Antibody design against a conserved domain protein from Aquificota

Target (residues written without a prefix): MEIKVKYRGKEQVLRFDKEKVTASDILKALGLSSEHAFVAKNGEIASEDEIISPEDSIKVVNAISGG

Starting antibody Fv (heavy chain H: and light chain L:, each numbered sequentially): VH: EVQLVESGGGLVQPGGSLRLSCAASGFTLSDYQIHWVRQAPGKGLEWVAYIYASISVLSYADSVKGRFTISADTSKNTAYLQMNSLRAEDTAVYYCARPDEERGRWSGFSYWGQGTLVTVSS VL: DIQMTQSPSSLSASVGDRVTITCRASQSIEYLLAWYQQKPGKAPKLLIYSASSLQSGVPSRFSGSGSGTDFTLTISSLQPEDFATYYCQQVLSVASTFGQGTKVEIK

Here is the predicted structure of the unmutated complex.
Amino acid sequence: MEIKVKYRGKEQVLRFDKEKVTASDILKALGLSSEHAFVAKNGEIASEDEIISPEDSIKVVNAISGG
Amino acid sequence: EVQLVESGGGLVQPGGSLRLSCAASGFTLSDYQIHWVRQAPGKGLEWVAYIYASISVLSYADSVKGRFTISADTSKNTAYLQMNSLRAEDTAVYYCARPDEERGRWSGFSYWGQGTLVTVSS
Amino acid sequence: DIQMTQSPSSLSASVGDRVTITCRASQSIEYLLAWYQQKPGKAPKLLIYSASSLQSGVPSRFSGSGSGTDFTLTISSLQPEDFATYYCQQVLSVASTFGQGTKVEIK
């Protein structure tokens, strides 16, 4: 399954050799944690266990840090 | 102590195959991104592929897509790079590398193996 | 695809010199840049991550600056052990790319 993601203005394709891909998997593939980033699926924040499909518009956003 | 040890390099004819191994110790390989980076003699560094085995994600550089296959064997704590249809331009030292766990991907690669030489020559 | 261009390709310097190496990205990578040192026959060694953060065990004479597309590695006072080749790397994309390298040689 190939998922197109946008992160910090860069579009890239992530290839998963499995049927079910979660928002958490997207973050891990980019080397991020849910403490520092989140997935926006079709314009809305996705929970970590939310299922992602190839048709979804996926954007990864860093969490705002107060420091 | 985190260690990465590459093996399997050697001399091979064009069109031939080799399998490289990246044996990991001091950490569970499947829980980290494992990258292959190569360096042709007298040249710079080129990213080749990565695998994150526990989430079944992998990626390849365009120059090796369709010819190289990355995999991992969790029971041996080892990643592999199966290289097929080798060409002269694949001649390089091949390194495996890993980012630091706490800083993630944006920290670059904190751990590198010693490299293994692949020579593709008639 | 993000291309990284280093400048200069090589330079000659004396011990004690201030050395500056630049790296330019073909598009913004914000601060997602690493610098490496490599000596002949050795694996690269991480010096700087996140454009300006010093890796543990790296001497304070090394510093990094920049964001967006233009980045600089500086060695404030070159030491004999600093003669090596230096590489930048963008880590924004999974298919990361390295600069072509800058060789620092003894004058």

All structures and binding outcomes here are computed, and none has been measured.

1. Q: What does the replacement H:G104L do in CDR-H3? A: It is predicted to be tolerated. The glycine only grazes target G31, while leucine reaches H36. The added contact brings no clear gain, so the starting design remains the parent sequence.

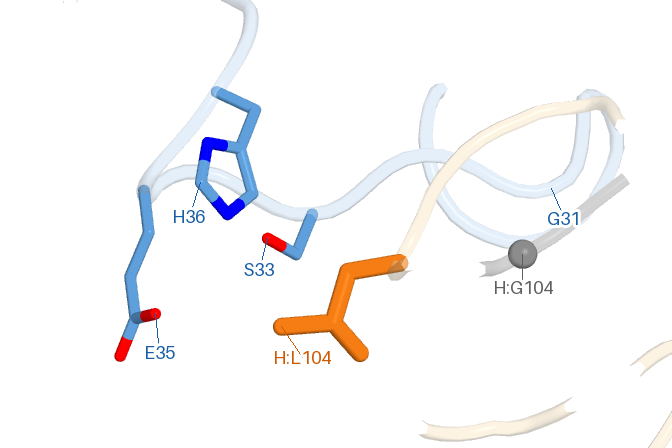
H:G104L is shown near G31, S33 and H36, with the old residue gray, the new one orange and target residues blue. Throughout, dashed lines are the polar contacts of just the one model drawn; the text goes by what most predictions agree on, which may be fewer bonds.

2. Q: How does L:L32F, in CDR-L1, fare? A: Computed binding goes down. Leucine rests against R8 in a target loop, and with phenylalanine the complex cannot be placed reliably. The rigid ring may fit poorly there, and the parent sequence is kept.

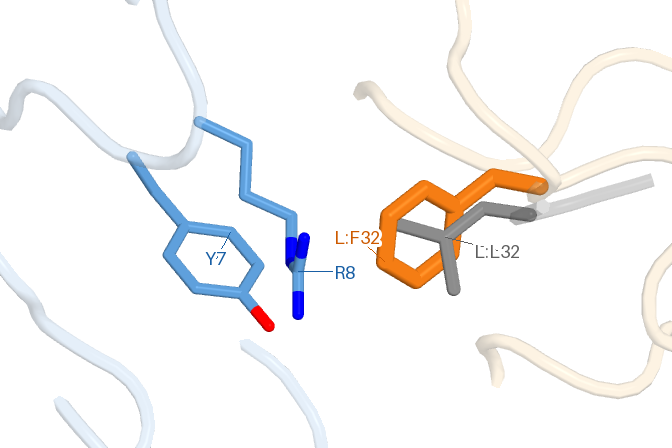
L:L32F is shown with target Y7 and R8.

3. Q: What follows from H:I55W in CDR-H2? A: It is predicted to be severely damaging and is dropped. Isoleucine nestles against D25, K28 and A29 of the target helix, while its backbone hydrogen-bonds to K18. The tryptophan design has no dependable binding geometry, suggesting that the large ring does not fit this site.

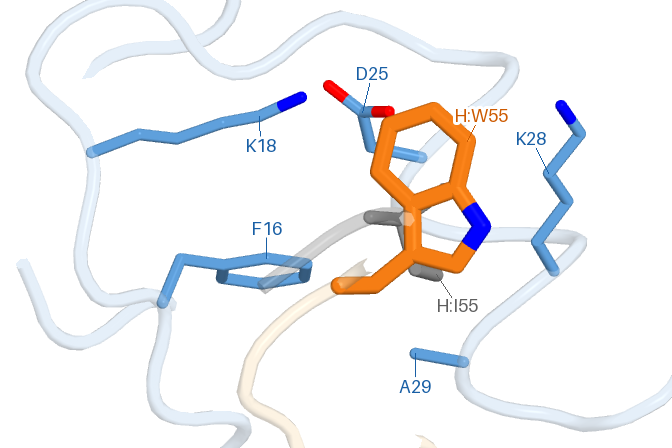
H:I55W is shown with target K18, D25, K28 and A29.

4. Q: What is the effect of L:L92R in CDR-L3? A: The design is predicted to bind far worse, so the parent sequence stands. Leucine lies against target Y7, R8 and K10. With arginine the arrangement of the complex is uncertain, plausibly because it brings a positive charge between two others.

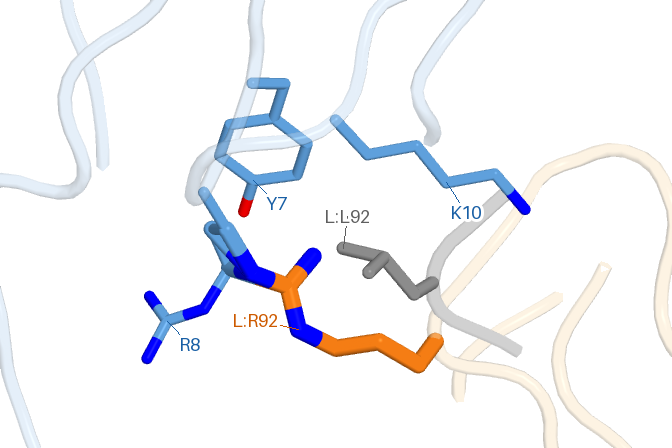
L:L92R is shown with target Y7, R8 and K10.

5. Q: What happens when H:Y52G and H:V57R are combined in CDR-H2? A: Computed binding falls sharply, and neither is kept. In the parent sequence, tyrosine leans on target K28 and valine touches F16 and A29. The new design yields no trustworthy complex. Losing the ring or placing a charge on a nonpolar patch could each be responsible.

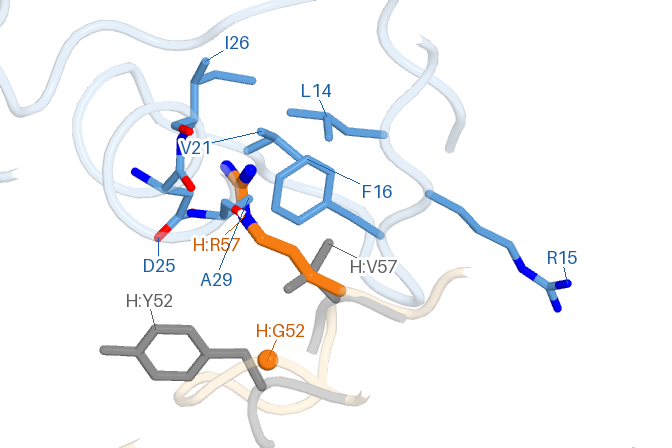
H:Y52G and H:V57R are laid onto the parent's pose, near target F16, D25 and A29.

6. Q: How does H:W106P in CDR-H3 compare with the parent sequence? A: It is predicted to be advantageous. Tryptophan hardly reaches target G31, whereas proline sits against target L32. That nonpolar contact, perhaps with a stiffer loop, appears to outweigh the loss of L:L32 against R8 and L:S93 against K10. This design becomes the parent sequence.

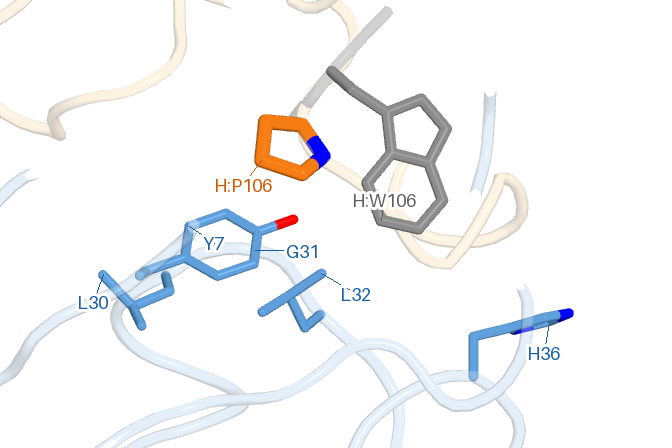
H:W106P is shown with target G31 and L32.

7. Q: What does H:Y50T do in CDR-H2? A: Computed binding drops steeply, and the replacement is discarded. Tyrosine hydrogen-bonds to the backbone of target A29, which threonine seems too short to reach. The hydrogen bond from H:I55 to K18 also goes, as do the contacts of H:V57 with A29 and H:L58 with R15, so the tyrosine may position the whole loop.

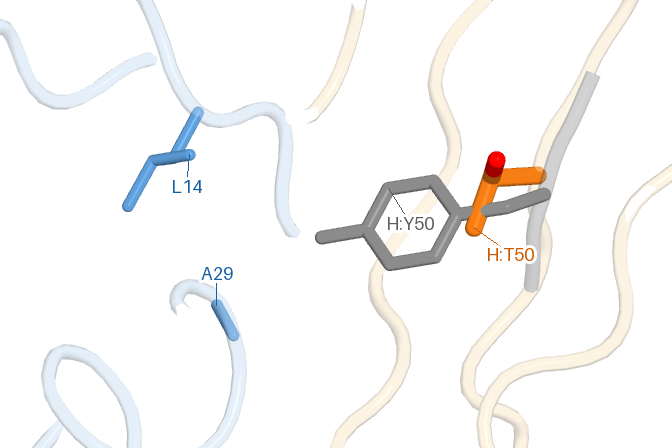
H:Y50T is shown with target L14 and A29.

8. Q: What comes of L:E30I in CDR-L1? A: Computed binding is essentially unchanged, as is the parent sequence. Isoleucine still touches target R8 but cannot make glutamate's salt bridge. L:Y31 also lets go of R8, while L:S93 regains K10. The salt bridge may be worth little, as is common for charge pairs exposed to water.

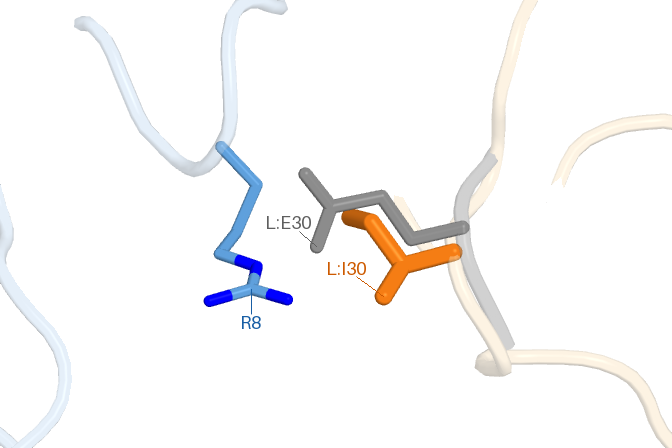
L:E30I is shown with target R8.

9. Q: How do H:V57Y in CDR-H2 and H:E101P in CDR-H3 fare together? A: The pair is predicted to be damaging and is not retained. Tyrosine keeps valine's contacts with target F16 and A29 and adds L14 and R15. H:I55 gains F16, but H:L58 no longer rests on R15. Position H:101 has no lasting target contact either way. Crowding by the ring or reshaping of CDR-H3 by proline could explain the result.

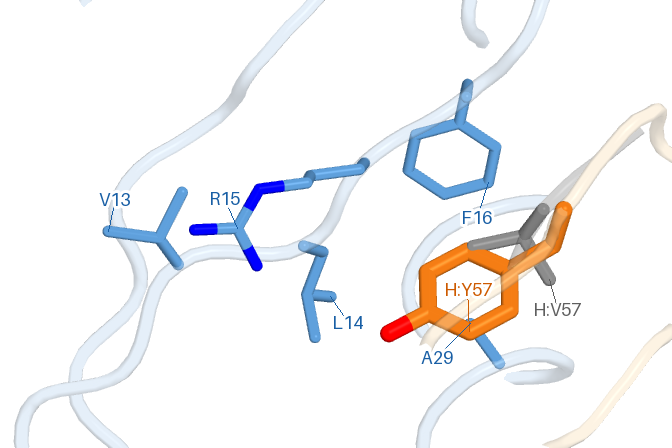
H:V57Y is shown with target L14, R15, F16 and A29.

10. Q: What is the outcome of H:Y52D in CDR-H2? A: The design is predicted to bind much worse and is set aside. Aspartate might seem a natural partner for target K28, yet the complex can no longer be modelled with confidence. As in design 5, the ring is gone, which suggests that its broad contact with the lysine matters more than an opposite charge.

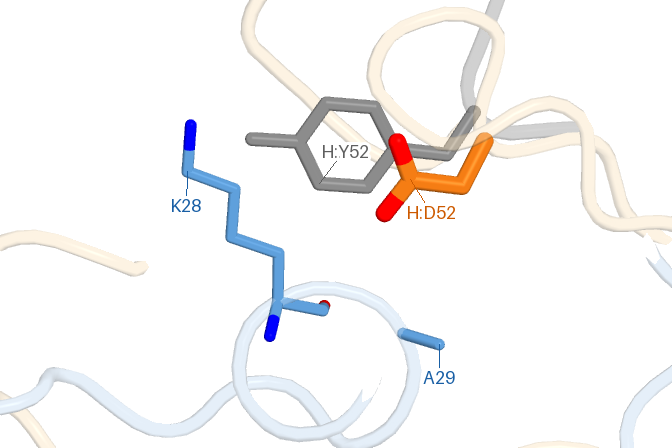
H:Y52D is laid onto the parent's pose beside target K28 and A29.

11. Q: What does L:S93L do in CDR-L3? A: Computed binding goes up. Serine only brushes target K10 and Q12, while leucine lies against Q12, probably covering more of the strand. L:Q27 takes over from L:I2 against K10, and L:V94 loses a contact with L14. The replacement joins H:W106P in the parent sequence.

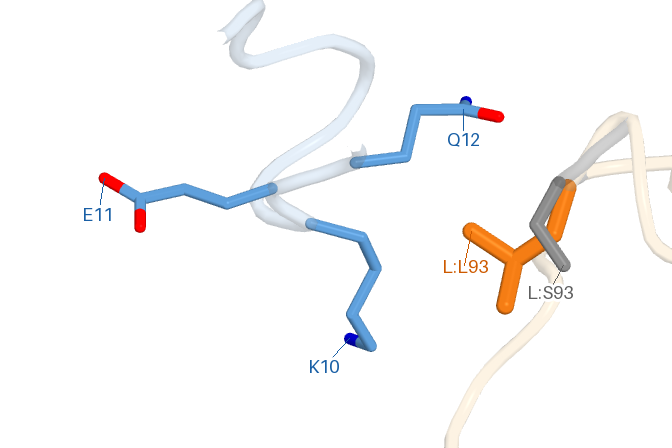
L:S93L is shown with target K10, E11 and Q12.

12. Q: What results from H:V57I in CDR-H2 with H:G104Q in CDR-H3? A: Together they are predicted to be strongly damaging, and both are dropped. Isoleucine keeps target F16 and trades A29 for L14, while H:L58 stops resting on R15. H:G104 now has a backbone hydrogen bond to S33 in the parent sequence, and glutamine gives this up to touch H36 and form a backbone hydrogen bond with N62. Either disturbance could be the cause.

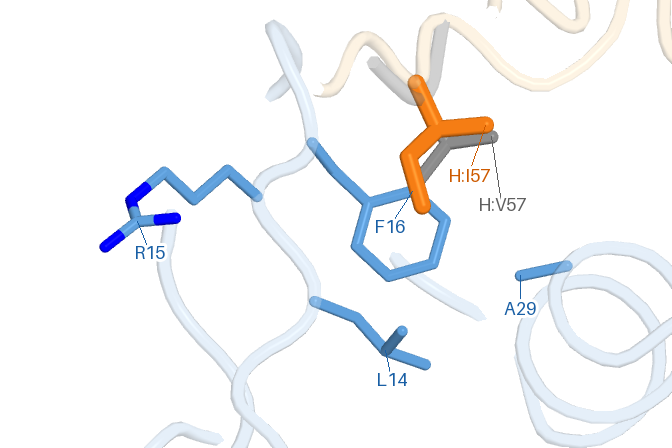
H:V57I is shown with target L14, R15, F16 and A29.

13. Q: How does L:V94Y fare in CDR-L3? A: The design is predicted to bind worse, so valine stays. Tyrosine retains the backbone hydrogen bond to target Q12, spreads along Q12, V13 and L14, and hydrogen-bonds to the V13 backbone. However, valine's contact with L30 disappears, along with the bond from H:I55 to K18. The larger side chain may nudge the target out of position.

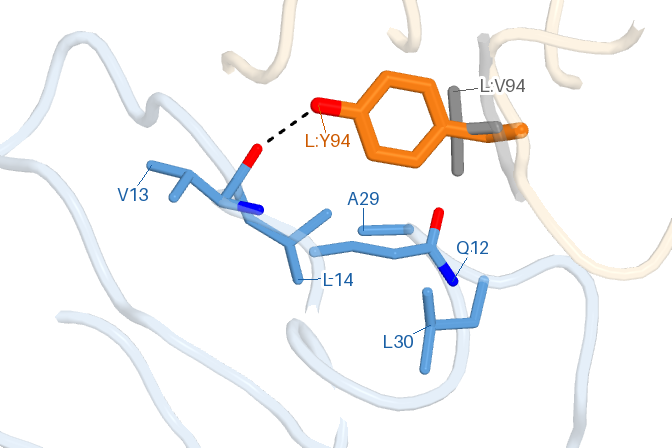
L:V94Y is shown with target Q12, V13, L14 and L30.

14. Q: What is the effect of H:S56F in CDR-H2? A: Computed binding declines, and the parent sequence is retained. Both residues touch target D17 and K18 and pair with the D17 backbone, but neighboring H:I55 loses its hydrogen bond to K18. The ring finds no new partner and may distort the loop beside these charged residues.

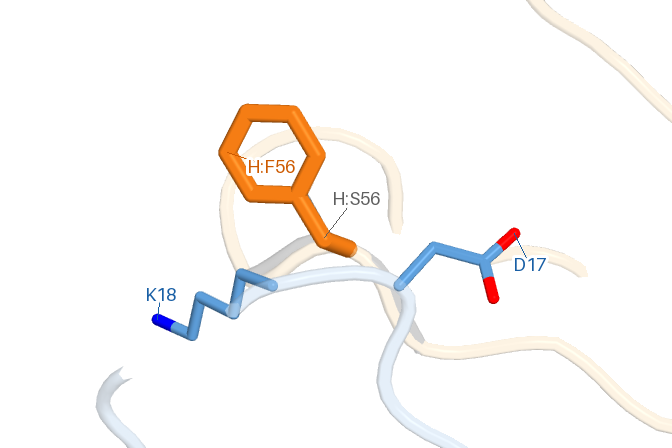
H:S56F is shown with target D17 and K18.

15. Q: What happens with H:I55F in CDR-H2 plus H:G104S in CDR-H3? A: Computed binding goes down a long way, and neither is carried forward. Phenylalanine holds only target K28, losing D25, A29 and the hydrogen bond to K18. Serine exchanges the S33 backbone bond for H36 and N62, as glutamine did. Design 3 makes the aromatic ring a likely culprit, though serine may contribute.

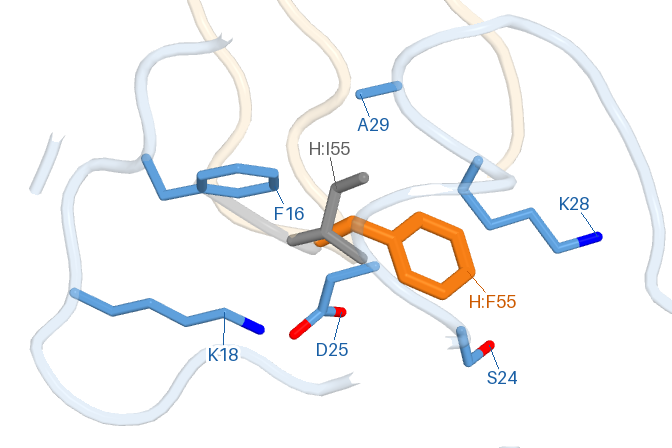
H:I55F is shown with target K18, D25, K28 and A29.

16. Q: What does L:E30G do in CDR-L1? A: It is predicted to be tolerated, without displacing the parent sequence. Glycine forfeits the salt bridge and scarcely meets target R8, while L:L32 picks up Y7 and L:L93 picks up K10. Together with design 8, this suggests that the glutamate is dispensable.

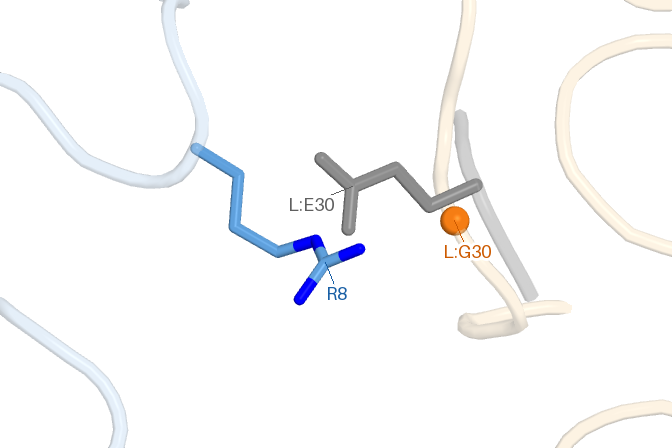
L:E30G is shown with target R8.

17. Q: How does H:Q33N in CDR-H1 compare? A: It is predicted to be damaging, so glutamine remains. Glutamine hydrogen-bonds to the backbone of target K28 and A29, whereas asparagine only skims those residues and G31. It offers the same amide but, being one carbon shorter, apparently cannot reach.

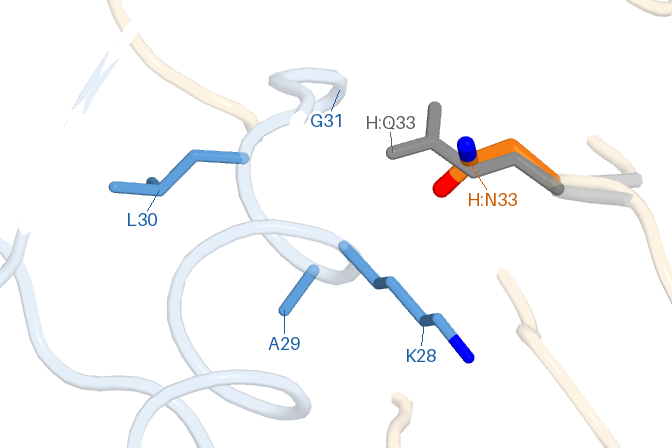
H:Q33N is shown with target K28, A29 and G31.

18. Q: What follows from H:V57A in CDR-H2 with H:R105E in CDR-H3? A: The design is predicted to bind better, and both replacements are kept. Alanine still touches target F16 but releases A29. At H:105, arginine's backbone hydrogen bond to G31 gives way to a salt bridge between glutamate and R8. The charge reversal suits this basic loop and the smaller alanine may ease crowding, but their contributions cannot be separated.

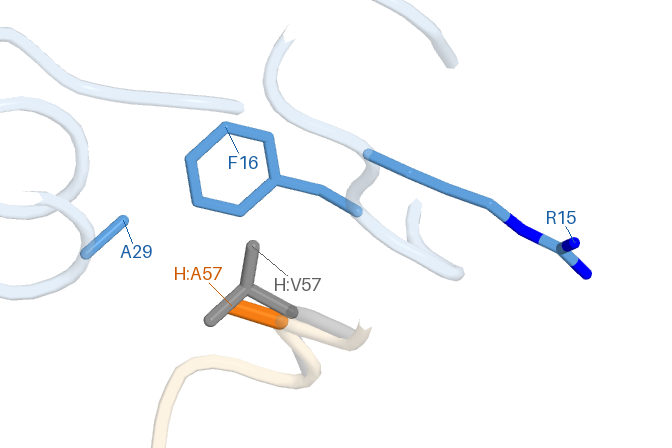
H:V57A is shown with target R15, F16 and A29.

The best design carries H:V57A, H:R105E, H:W106P and L:S93L. It is predicted to bind far better than the starting antibody, with a confidently modelled interface.

Final sequence: VH: EVQLVESGGGLVQPGGSLRLSCAASGFTLSDYQIHWVRQAPGKGLEWVAYIYASISALSYADSVKGRFTISADTSKNTAYLQMNSLRAEDTAVYYCARPDEERGEPSGFSYWGQGTLVTVSS VL: DIQMTQSPSSLSASVGDRVTITCRASQSIEYLLAWYQQKPGKAPKLLIYSASSLQSGVPSRFSGSGSGTDFTLTISSLQPEDFATYYCQQVLLVASTFGQGTKVEIK

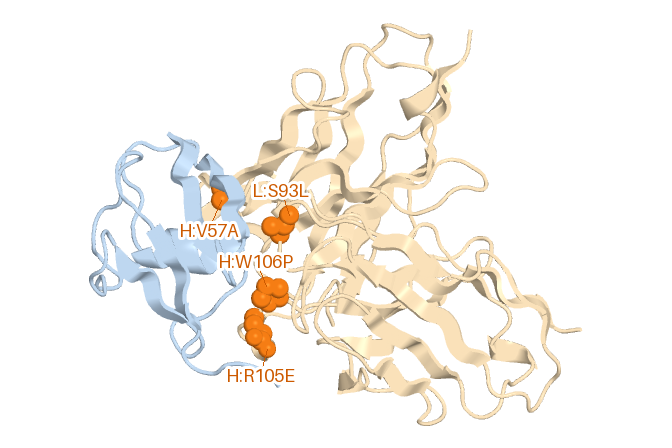
The final complex is shown with the target pale blue, the antibody pale orange and the changed side chains as orange spheres.

At the target helix, the predictions favor side chains long enough to hydrogen-bond to the backbone of K28 and A29, as H:Q33 and H:Y50 do. They also favor an aromatic ring at H:52 against K28 and a branched aliphatic residue at H:55. Next to these, H:S56 and H:L58 pair with the backbone of D17 and R15. Small residues appear to suit H:56 and H:57, although every replacement at H:57 is accompanied by another.

Around Y7, R8, K10 and Q12, the predictions favor leucines at L:32, L:92 and L:93, with L:V94 reaching target L30. In CDR-H3 they favor proline at H:106 against target L32. Glutamate at H:105 facing R8 and glycine at H:104 beside S33 are reasonable but less certain choices, while L:30 accepts quite different side chains.

The changes to avoid are shortening H:Q33 or H:Y50, removing the ring at H:52, adding positive charge at L:92, and placing aromatic rings at H:55, H:56, L:32 or L:94. Extra contacts alone do not raise computed binding, particularly when existing backbone hydrogen bonds are lost along the way.